User: A tyrosine on one of the target's helices lies against a cluster of binder side chains. What are these two proteins?

Model: The target is the CRISPR system Cms protein Csm2 from Ligilactobacillus, possibly just one domain, and its partner is a 76-residue helical minibinder. Every structure and outcome here is computed, and none comes from a binding measurement.

User: The target sequence is: MNEEIETSRVNFNKKGYVKSAENVIRFLKDENFHVVTNRKNGKGDYLTMSAIRNILSETSAIYDTVRSQGVETARIKLSYLKVKLVYQSGRNAAVKRFVKVSNLLGALDEVNEYYEKPEEKDWIILFCRYMEALVAYFKYYGGKD

The starting binder, our first baseline, is: MEEEKEERAKRIIKQMVEAFKEFYKENGGDEGLSEKELKEITKTFAKSNGLDEKEKKELYKKLEEVVKEVRKKKEQ

Predicted structure:
Amino acid sequence: MNEEIETSRVNFNKKGYVKSAENVIRFLKDENFHVVTNRKNGKGDYLTMSAIRNILSETSAIYDTVRSQGVETARIKLSYLKVKLVYQSGRNAAVKRFVKVSNLLGALDEVNEYYEKPEEKDWIILFCRYMEALVAYFKYYGGKD
Amino acid sequence: MEEEKEERAKRIIKQMVEAFKEFYKENGGDEGLSEKELKEITKTFAKSNGLDEKEKKELYKKLEEVVKEVRKKKEQ
């Protein structure tokens, strides 16, 4: 079984996103929020609240923007966030694992499929709520500062 | 079908390049970005967006141009 996707499969929709966020965080907790990067000495990276909070600050801005300024401005911030996720994934293995297991890039790609469509705003908001749920569960299940 | 896929890929690459330029100006210049790191970033973004090998190579070249452009301005 491909556990990376199937055990943490994201139901990125209005009814399923909260449960998906919990399942993602519980899965990562079973791995101690840790990724080994050097098998010889066992050293690796931990997923920290600081790393997640850095990502959350962008989603908070997007949430406010889409509600106050509109979809077009929020879309620009989503592109910036996508770059941020990719950049940080390349520099921190625990962030890479978090982004992969949560399928955040896939969720962002889903939003982008609604480019200039009536549904785009609702999908942007859904993405932001999903990220907020991930952070809430990370705190609940003992994510560290 | 083929035209819709090509237009989607061009839009995604443009969005990524513009966002990367903004992000890298703010965050990347002090630490630099190695060729290996840039290739990994490009690979991740291409995989996430379903870009083929031709599109991935195009993305890499454009991101490399951004890194060079930012470095040149920083030296002024």

All mutations are in the binder. True or false: Ala19 to Gly would favor binding.

Model: True, and the predicted gain is large. Ala19 in helix 1 rests against target Ser79 and Tyr80, whereas glycine only grazes them. Binder Glu18, Ile41 and Thr44 gain contacts, so removing the methyl probably lets the helices settle closer. This becomes the baseline.

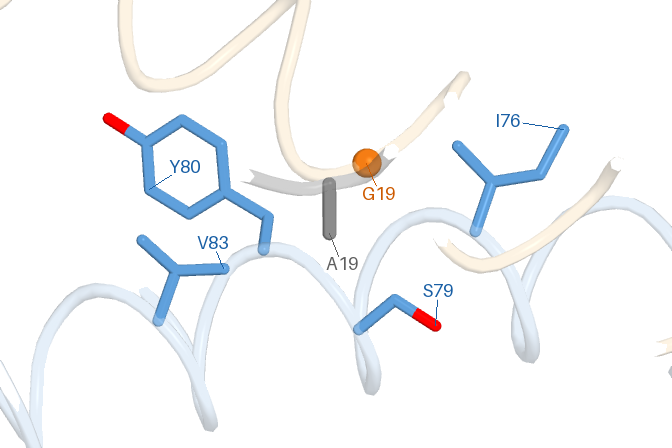
Ala19 to Gly near target Ile76, Ser79, Tyr80 and Val83, with the old side chain gray, the new orange and target residues blue. Dashes in these pictures mark polar contacts in a single prediction; only those that persist from model to model count as bonds in the text.

User: Does Glu31 to Tyr tighten or loosen the modelled complex?

Model: It loosens it severely. Glu31, in the loop after helix 1, forms a salt bridge with target Arg91. With tyrosine, no reliable binding arrangement emerges. A bulky ring may suit this loop poorly, but there are no contacts to confirm that.

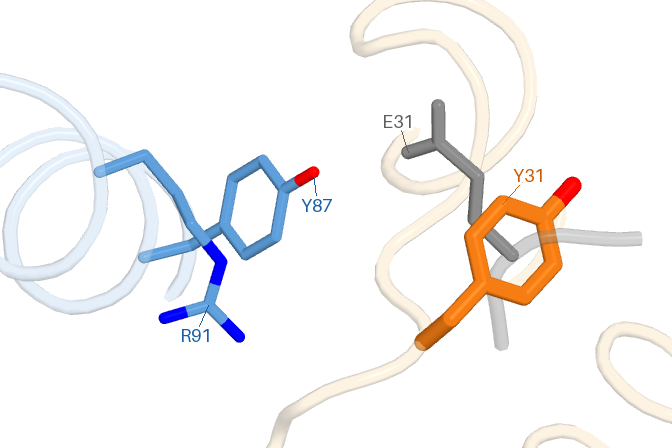
Glu31 to Tyr beside target Tyr87 and Arg91.

User: With Ile12 to Pro, Gln15 to Thr, Phe23 to Met and Ile41 to Tyr, does the binder hold on any differently?

Model: Yes, it is predicted to lose hold badly, with no dependable placement. The original residues touch the target from Tyr115 to Tyr87, with Phe23 nestled among its Tyr80, Val83, Lys84 and Tyr87. Proline could disrupt helix 1, and methionine lacks a ring's broad face, but blame cannot be assigned.

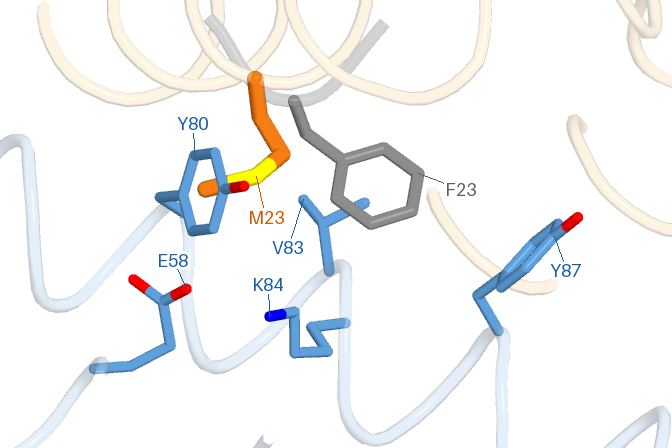
Phe23 to Met, laid onto the earlier pose, with target Tyr80, Val83, Lys84 and Tyr87.

User: Would it bind better or worse after Glu18 to Asp, Leu33 to Glu, Glu37 to Arg and Asn49 to Tyr?

Model: Much worse, by prediction. Asp18 loses target Ile76, and Glu33 gives up leucine's packing on target Tyr87. Arg37 lies against the target's Tyr87 and Gly90 but forfeits the salt bridge to its Arg91. Tyr49 trades a hydrogen bond with target Asn112 for packing on Lys82 and Asp109. Any of these could contribute.

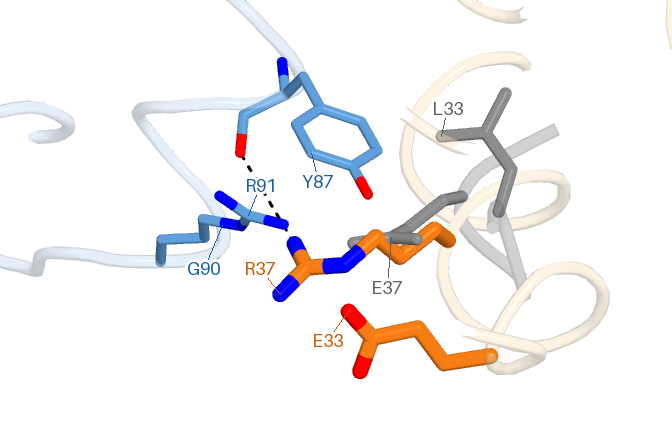
Glu37 to Arg and Leu33 to Glu near target Tyr87, Gly90 and Arg91.

User: True or false: Arg11 to Thr with Gly19 to Val would favor binding.

Model: False; the pair is predicted to disfavor it strongly. Thr11 loses the salt bridge to target Glu116. Val19 puts bulk back against target Ser79 and Tyr80, while helix 1 loses contact with the target's Arg75 and Tyr115. Valine may act as a wedge, though it is not tested alone.

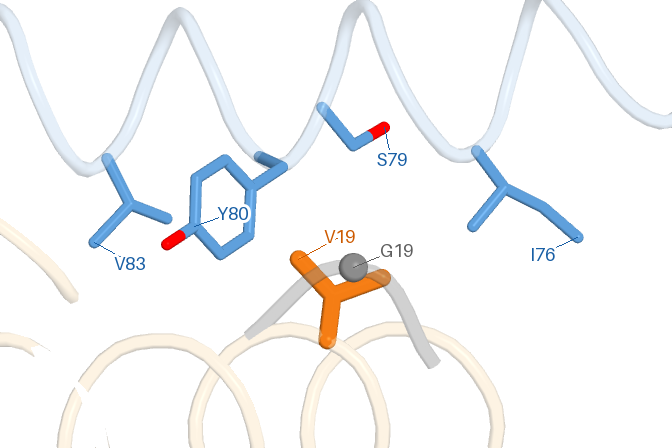
Gly19 to Val facing target Ile76, Ser79, Tyr80 and Val83.

User: Do Ile12 to Lys and Glu22 to Gln tighten or loosen the complex?

Model: They tighten it in the model and are carried forward. Lys12 still lies on target Tyr115, and Gln22 on target Tyr80. Binder Arg8 gains a salt bridge to target Glu116, and binder Asn27 a hydrogen bond to that same Tyr80. The more positive charge may suit the nearby acidic target residues.

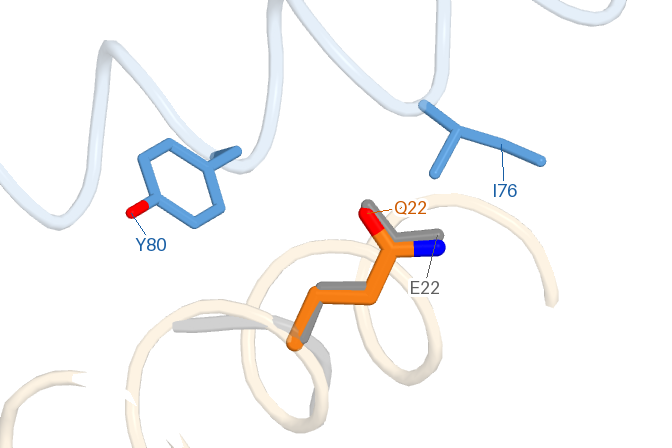
Glu22 to Gln beside target Ile76 and Tyr80.

User: If we swap in Lys12 to Arg, Phe23 to Trp, Glu31 to Trp and Lys47 to Val, does the hold change?

Model: Yes, the predicted hold is far weaker. Arg12 adds a hydrogen bond to the backbone of target Asn112, but Trp23 loses target Lys84. Trp31 exchanges the target's Arg91 for its Tyr87, and Val47 drops a faint contact with its Asp109. The two large rings may fit poorly.

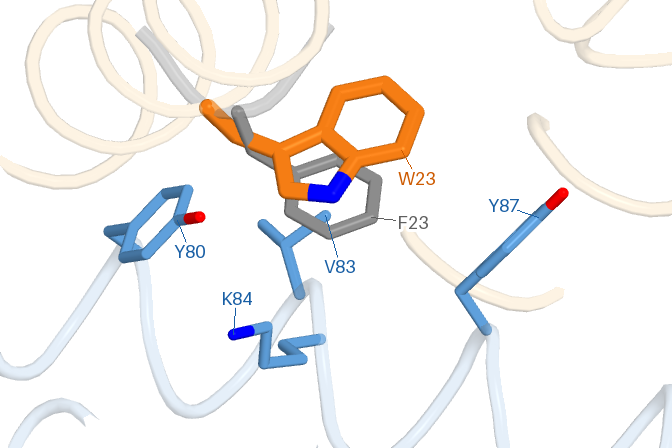
Phe23 to Trp among target Tyr80, Val83, Lys84 and Tyr87.

User: Is binding better or worse after Thr44 to Val?

Model: Neither; the prediction is similar, so the baseline stays. Both side chains have nearly the same shape and pack from helix 2 against target Lys82, Val86 and Leu105. The hydroxyl appears dispensable.

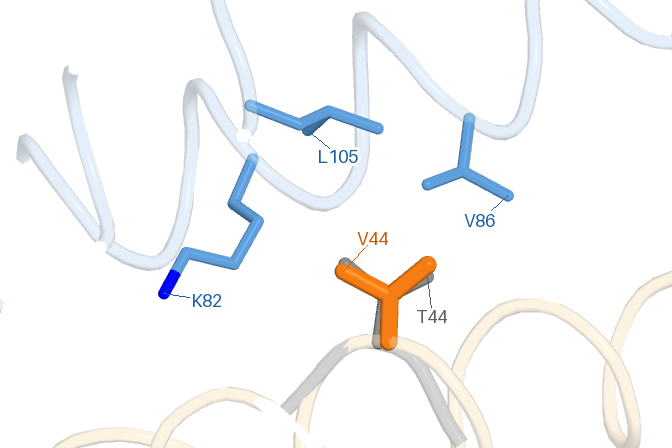
Thr44 to Val against target Lys82, Val86 and Leu105.

User: True or false: Gln22 to Leu with Phe23 to His would favor binding.

Model: False; predicted binding falls sharply, and the binder finds no convincing position. Both original residues pack on target Tyr80. Histidine is smaller and more polar than phenylalanine and may cover this oily patch poorly, though leucine could share responsibility.

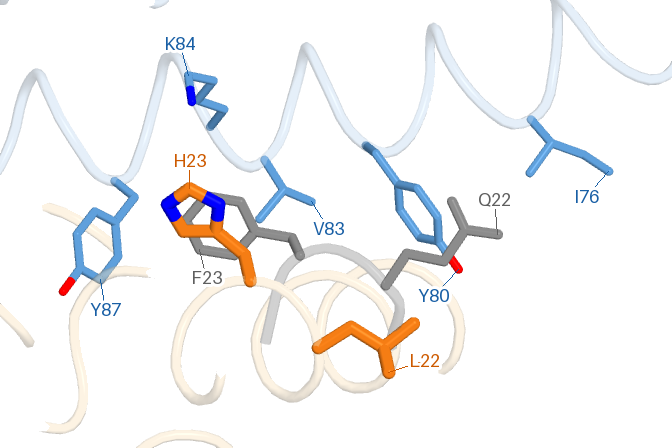
Phe23 to His and Gln22 to Leu near target Ile76, Tyr80, Val83 and Tyr87.

User: Do Gln15 to Leu and Thr44 to Val tighten or loosen the complex?

Model: Neither; the modelled strength is about the same, and the baseline stands. Gln15 touches target Arg75, while Leu15 also reaches the target's Ile76 and Tyr115 and makes a backbone hydrogen bond with its Ser79. Val44 keeps threonine's partners. Extra contacts need not bring a gain.

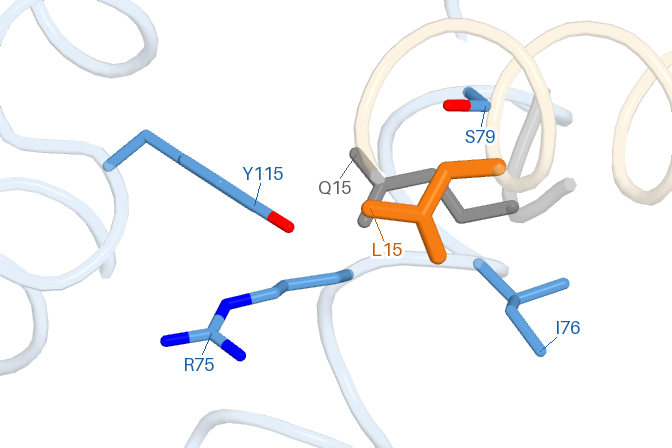
Gln15 to Leu near target Arg75, Ile76, Ser79 and Tyr115.

User: With Gly19 to Ala, Ile41 to Met, Ser48 to Ala and Glu58 to Gln, does it hold on differently?

Model: Yes, it loses much of its predicted hold. Ala19 restores the methyl whose removal helped, and binder Glu18 leaves target Ile76. Met41 loses target Val83, and Ala48 loses serine's hydrogen bonds with target Lys82, Asp109 and Asn112. Binder position 58, in helix 3, has no lasting contact either way.

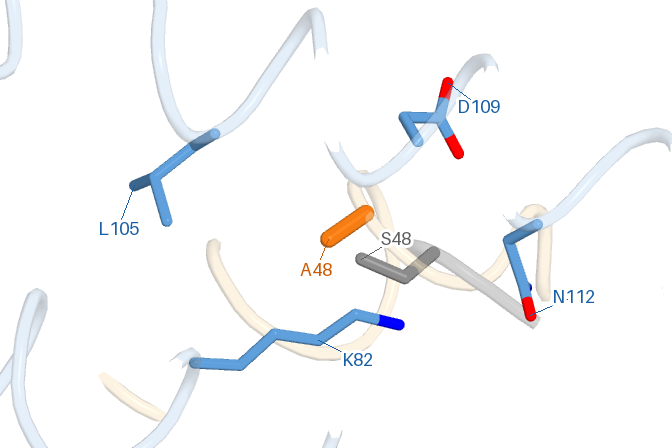
Ser48 to Ala near target Lys82, Asp109 and Asn112.

User: Would it bind better or worse after Glu31 to Asn?

Model: Neither; binding is expected to be similar, so the mutation is not kept. The salt bridge with target Arg91 fades to a glancing contact. That suggests the earlier tyrosine result reflects more than lost charge.

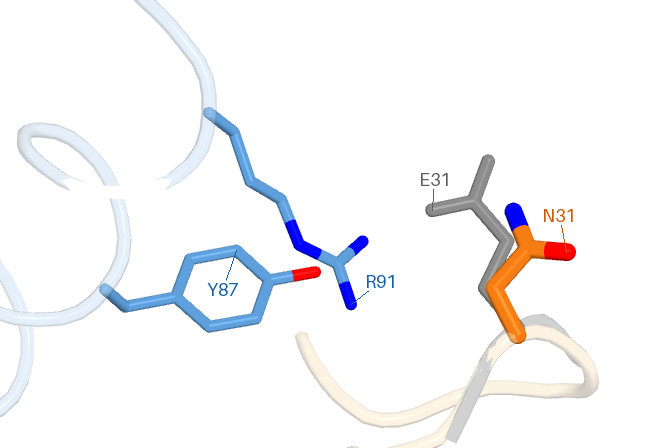
Glu31 to Asn beside target Tyr87 and Arg91.

User: True or false: Arg11 to Glu with Phe45 to Asp would favor binding.

Model: False; it is predicted to disfavor binding. Glu11 gives up the salt bridge to target Glu116. Phe45 in helix 2 covers target Ser79, Lys82 and Val83, whereas the short, charged aspartate scarcely reaches the latter two. Both losses plausibly matter.

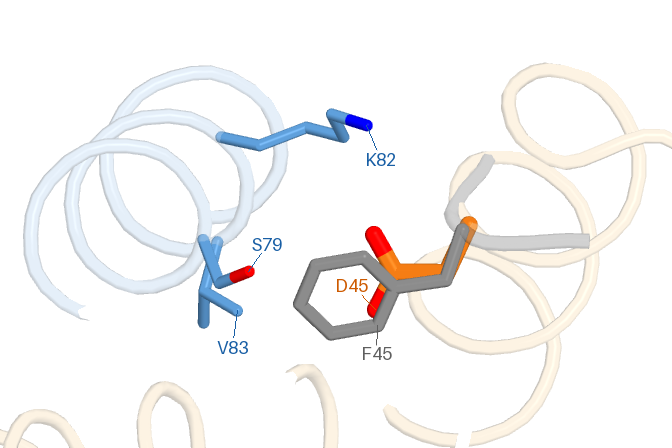
Phe45 to Asp facing target Ser79, Lys82 and Val83.

User: Do Arg8 to Lys, Leu33 to Ile, Asn49 to Ser and Gly50 to His tighten or loosen the complex?

Model: They tighten the modelled complex, giving a new baseline. Lys8 keeps target Tyr115 but loses the salt bridge to Glu116, and Ile33 stays on target Tyr87. Ser49 firms a faint contact into a hydrogen bond with target Asn112, while His50 newly bonds to target Glu113. Binder Gly32 adds a backbone hydrogen bond with target Tyr87. These polar links may explain the gain, though no mutation is isolated.

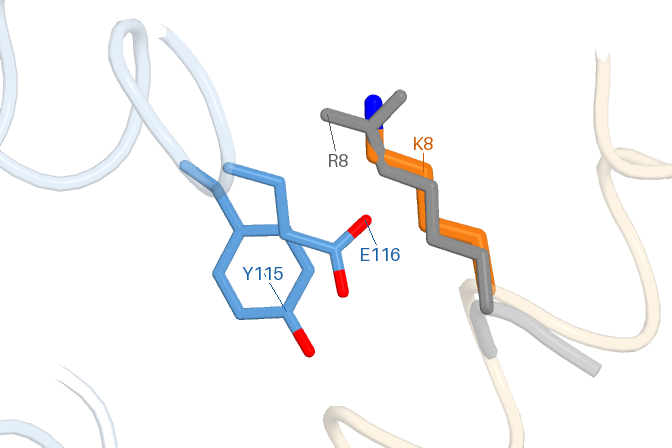
Arg8 to Lys beside target Tyr115 and Glu116.

User: If we swap Glu31 to Asn into this baseline, does the hold change?

Model: Not really; the prediction is about the same, and glutamate stays. A backbone hydrogen bond with target Arg91 replaces the salt bridge, so the charge again looks optional.

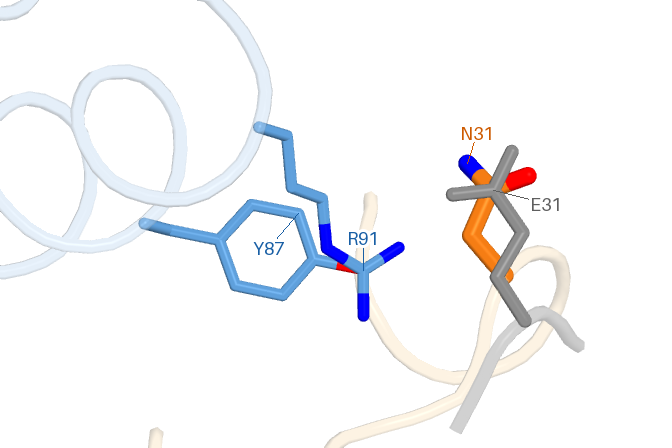
Glu31 to Asn with target Tyr87 and Arg91.

User: Is binding better or worse after Gly29 to Lys and Thr44 to Val?

Model: Neither, by prediction, so the baseline stands. Loop position 29 makes no steady contact with either residue. Val44 keeps target Val86 and loses Lys82 at no evident cost.

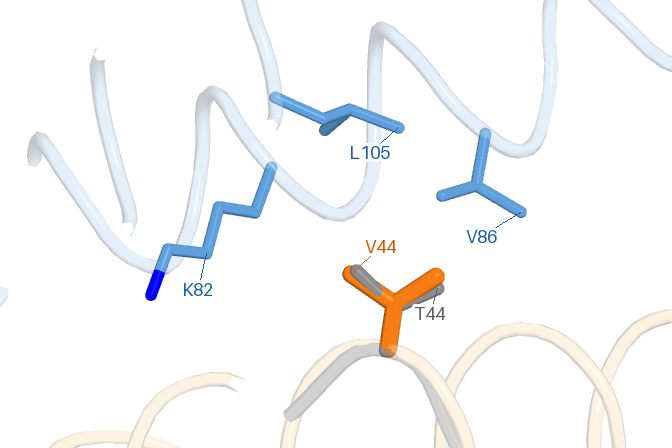
Thr44 to Val near target Lys82, Val86 and Leu105.

User: True or false: Phe23 to Arg with Glu40 to Asp would favor binding.

Model: False; the predicted loss is large, and the binder shifts position. Arg23 abandons the patch around target Tyr80 for a salt bridge with target Glu58. Asp40 loses target Val86, and helix 1 leaves the target's Tyr115 and Glu116. A charged group seems a poor substitute for the ring.

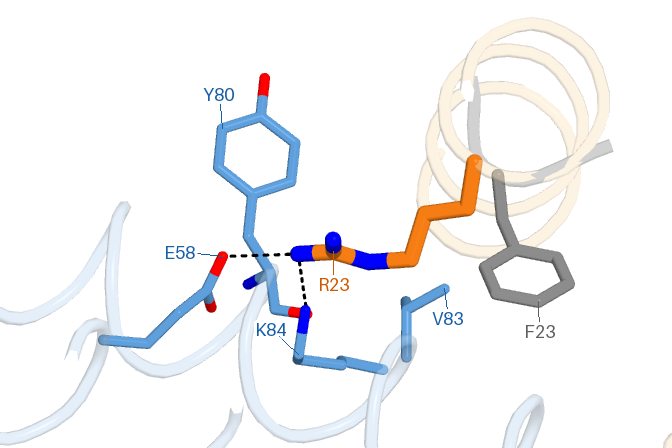
Phe23 to Arg, with the old binder laid onto the new pose, near target Glu58, Tyr80, Val83 and Lys84.

User: Do Gln15 to Leu and Ile41 to Met tighten or loosen the complex?

Model: They loosen it in the model. Leu15 trades target Arg75 for a backbone hydrogen bond with Ser79, and Met41 slides from target Val83 toward Tyr87. Binder Lys8, Arg11 and Lys12 all change partners. Leu15 was tolerated in an earlier baseline, so methionine is the likelier cause.

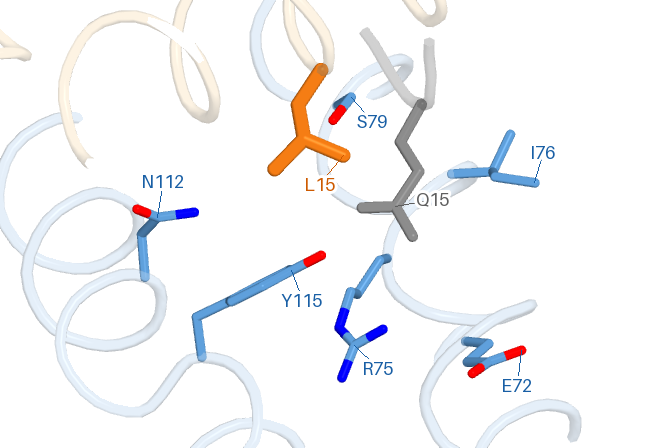
Gln15 to Leu near target Arg75, Ile76, Ser79 and Tyr115.

User: With Phe20 to Met and Glu40 to Leu, does the binder hold on differently?

Model: Yes, its predicted hold is far weaker. Met20 still touches target Val83 and Leu40 target Val86, so their own contacts explain little. Elsewhere, the binder loop loses bonds to target Tyr87 and Arg91, and binder Glu26 approaches the like-charged target Glu58, suggesting a disturbed fit.

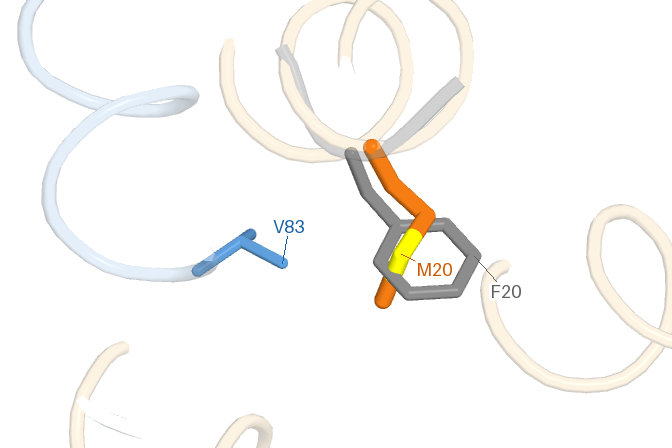
Phe20 to Met against target Val83.

User: Which design is best overall?

Model: The one combining Arg8 to Lys, Ile12 to Lys, Ala19 to Gly, Glu22 to Gln, Leu33 to Ile, Asn49 to Ser and Gly50 to His. It is predicted to bind far better than the start, with a confidently modelled interface.

Its sequence is: MEEEKEEKAKRKIKQMVEGFKQFYKENGGDEGISEKELKEITKTFAKSSHLDEKEKKELYKKLEEVVKEVRKKKEQ

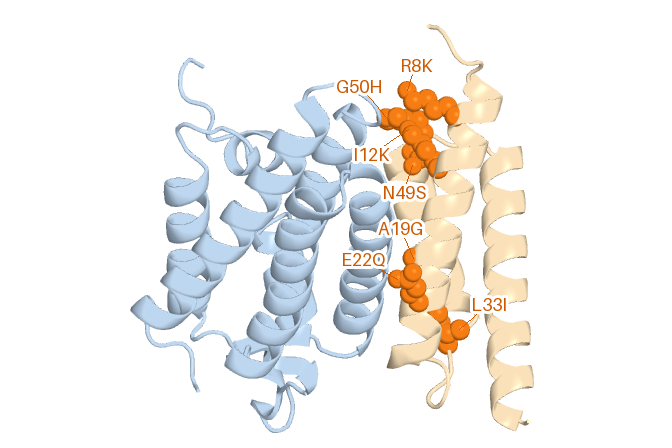
The whole final complex, with the target pale blue, the binder pale orange and side chains that differ from the start as orange spheres.

User: What does this target want from a binder?

Model: The predictions favor a close, hydrophobic fit along the target helix from Ser79 to Tyr87. On the binder, that means glycine at 19, phenylalanine at 20, 23 and 45, and isoleucine at 41, with leucine or isoleucine at 33. Only the glycine's benefit is isolated; the rest is inferred from combined mutations.

Around that core, they favor basic binder residues at 8, 11 and 12 near target Tyr115 and Glu116, and Glu37 facing target Arg91. Hydrogen-bonding side chains at binder positions 48 to 50 suit the target's Asp109, Asn112 and Glu113. Binder position 44 accepts threonine or valine, and 31 glutamate or asparagine. The predictions argue against bulk at 19, large rings at 31, replacing Phe23 and putting charge into the hydrophobic core.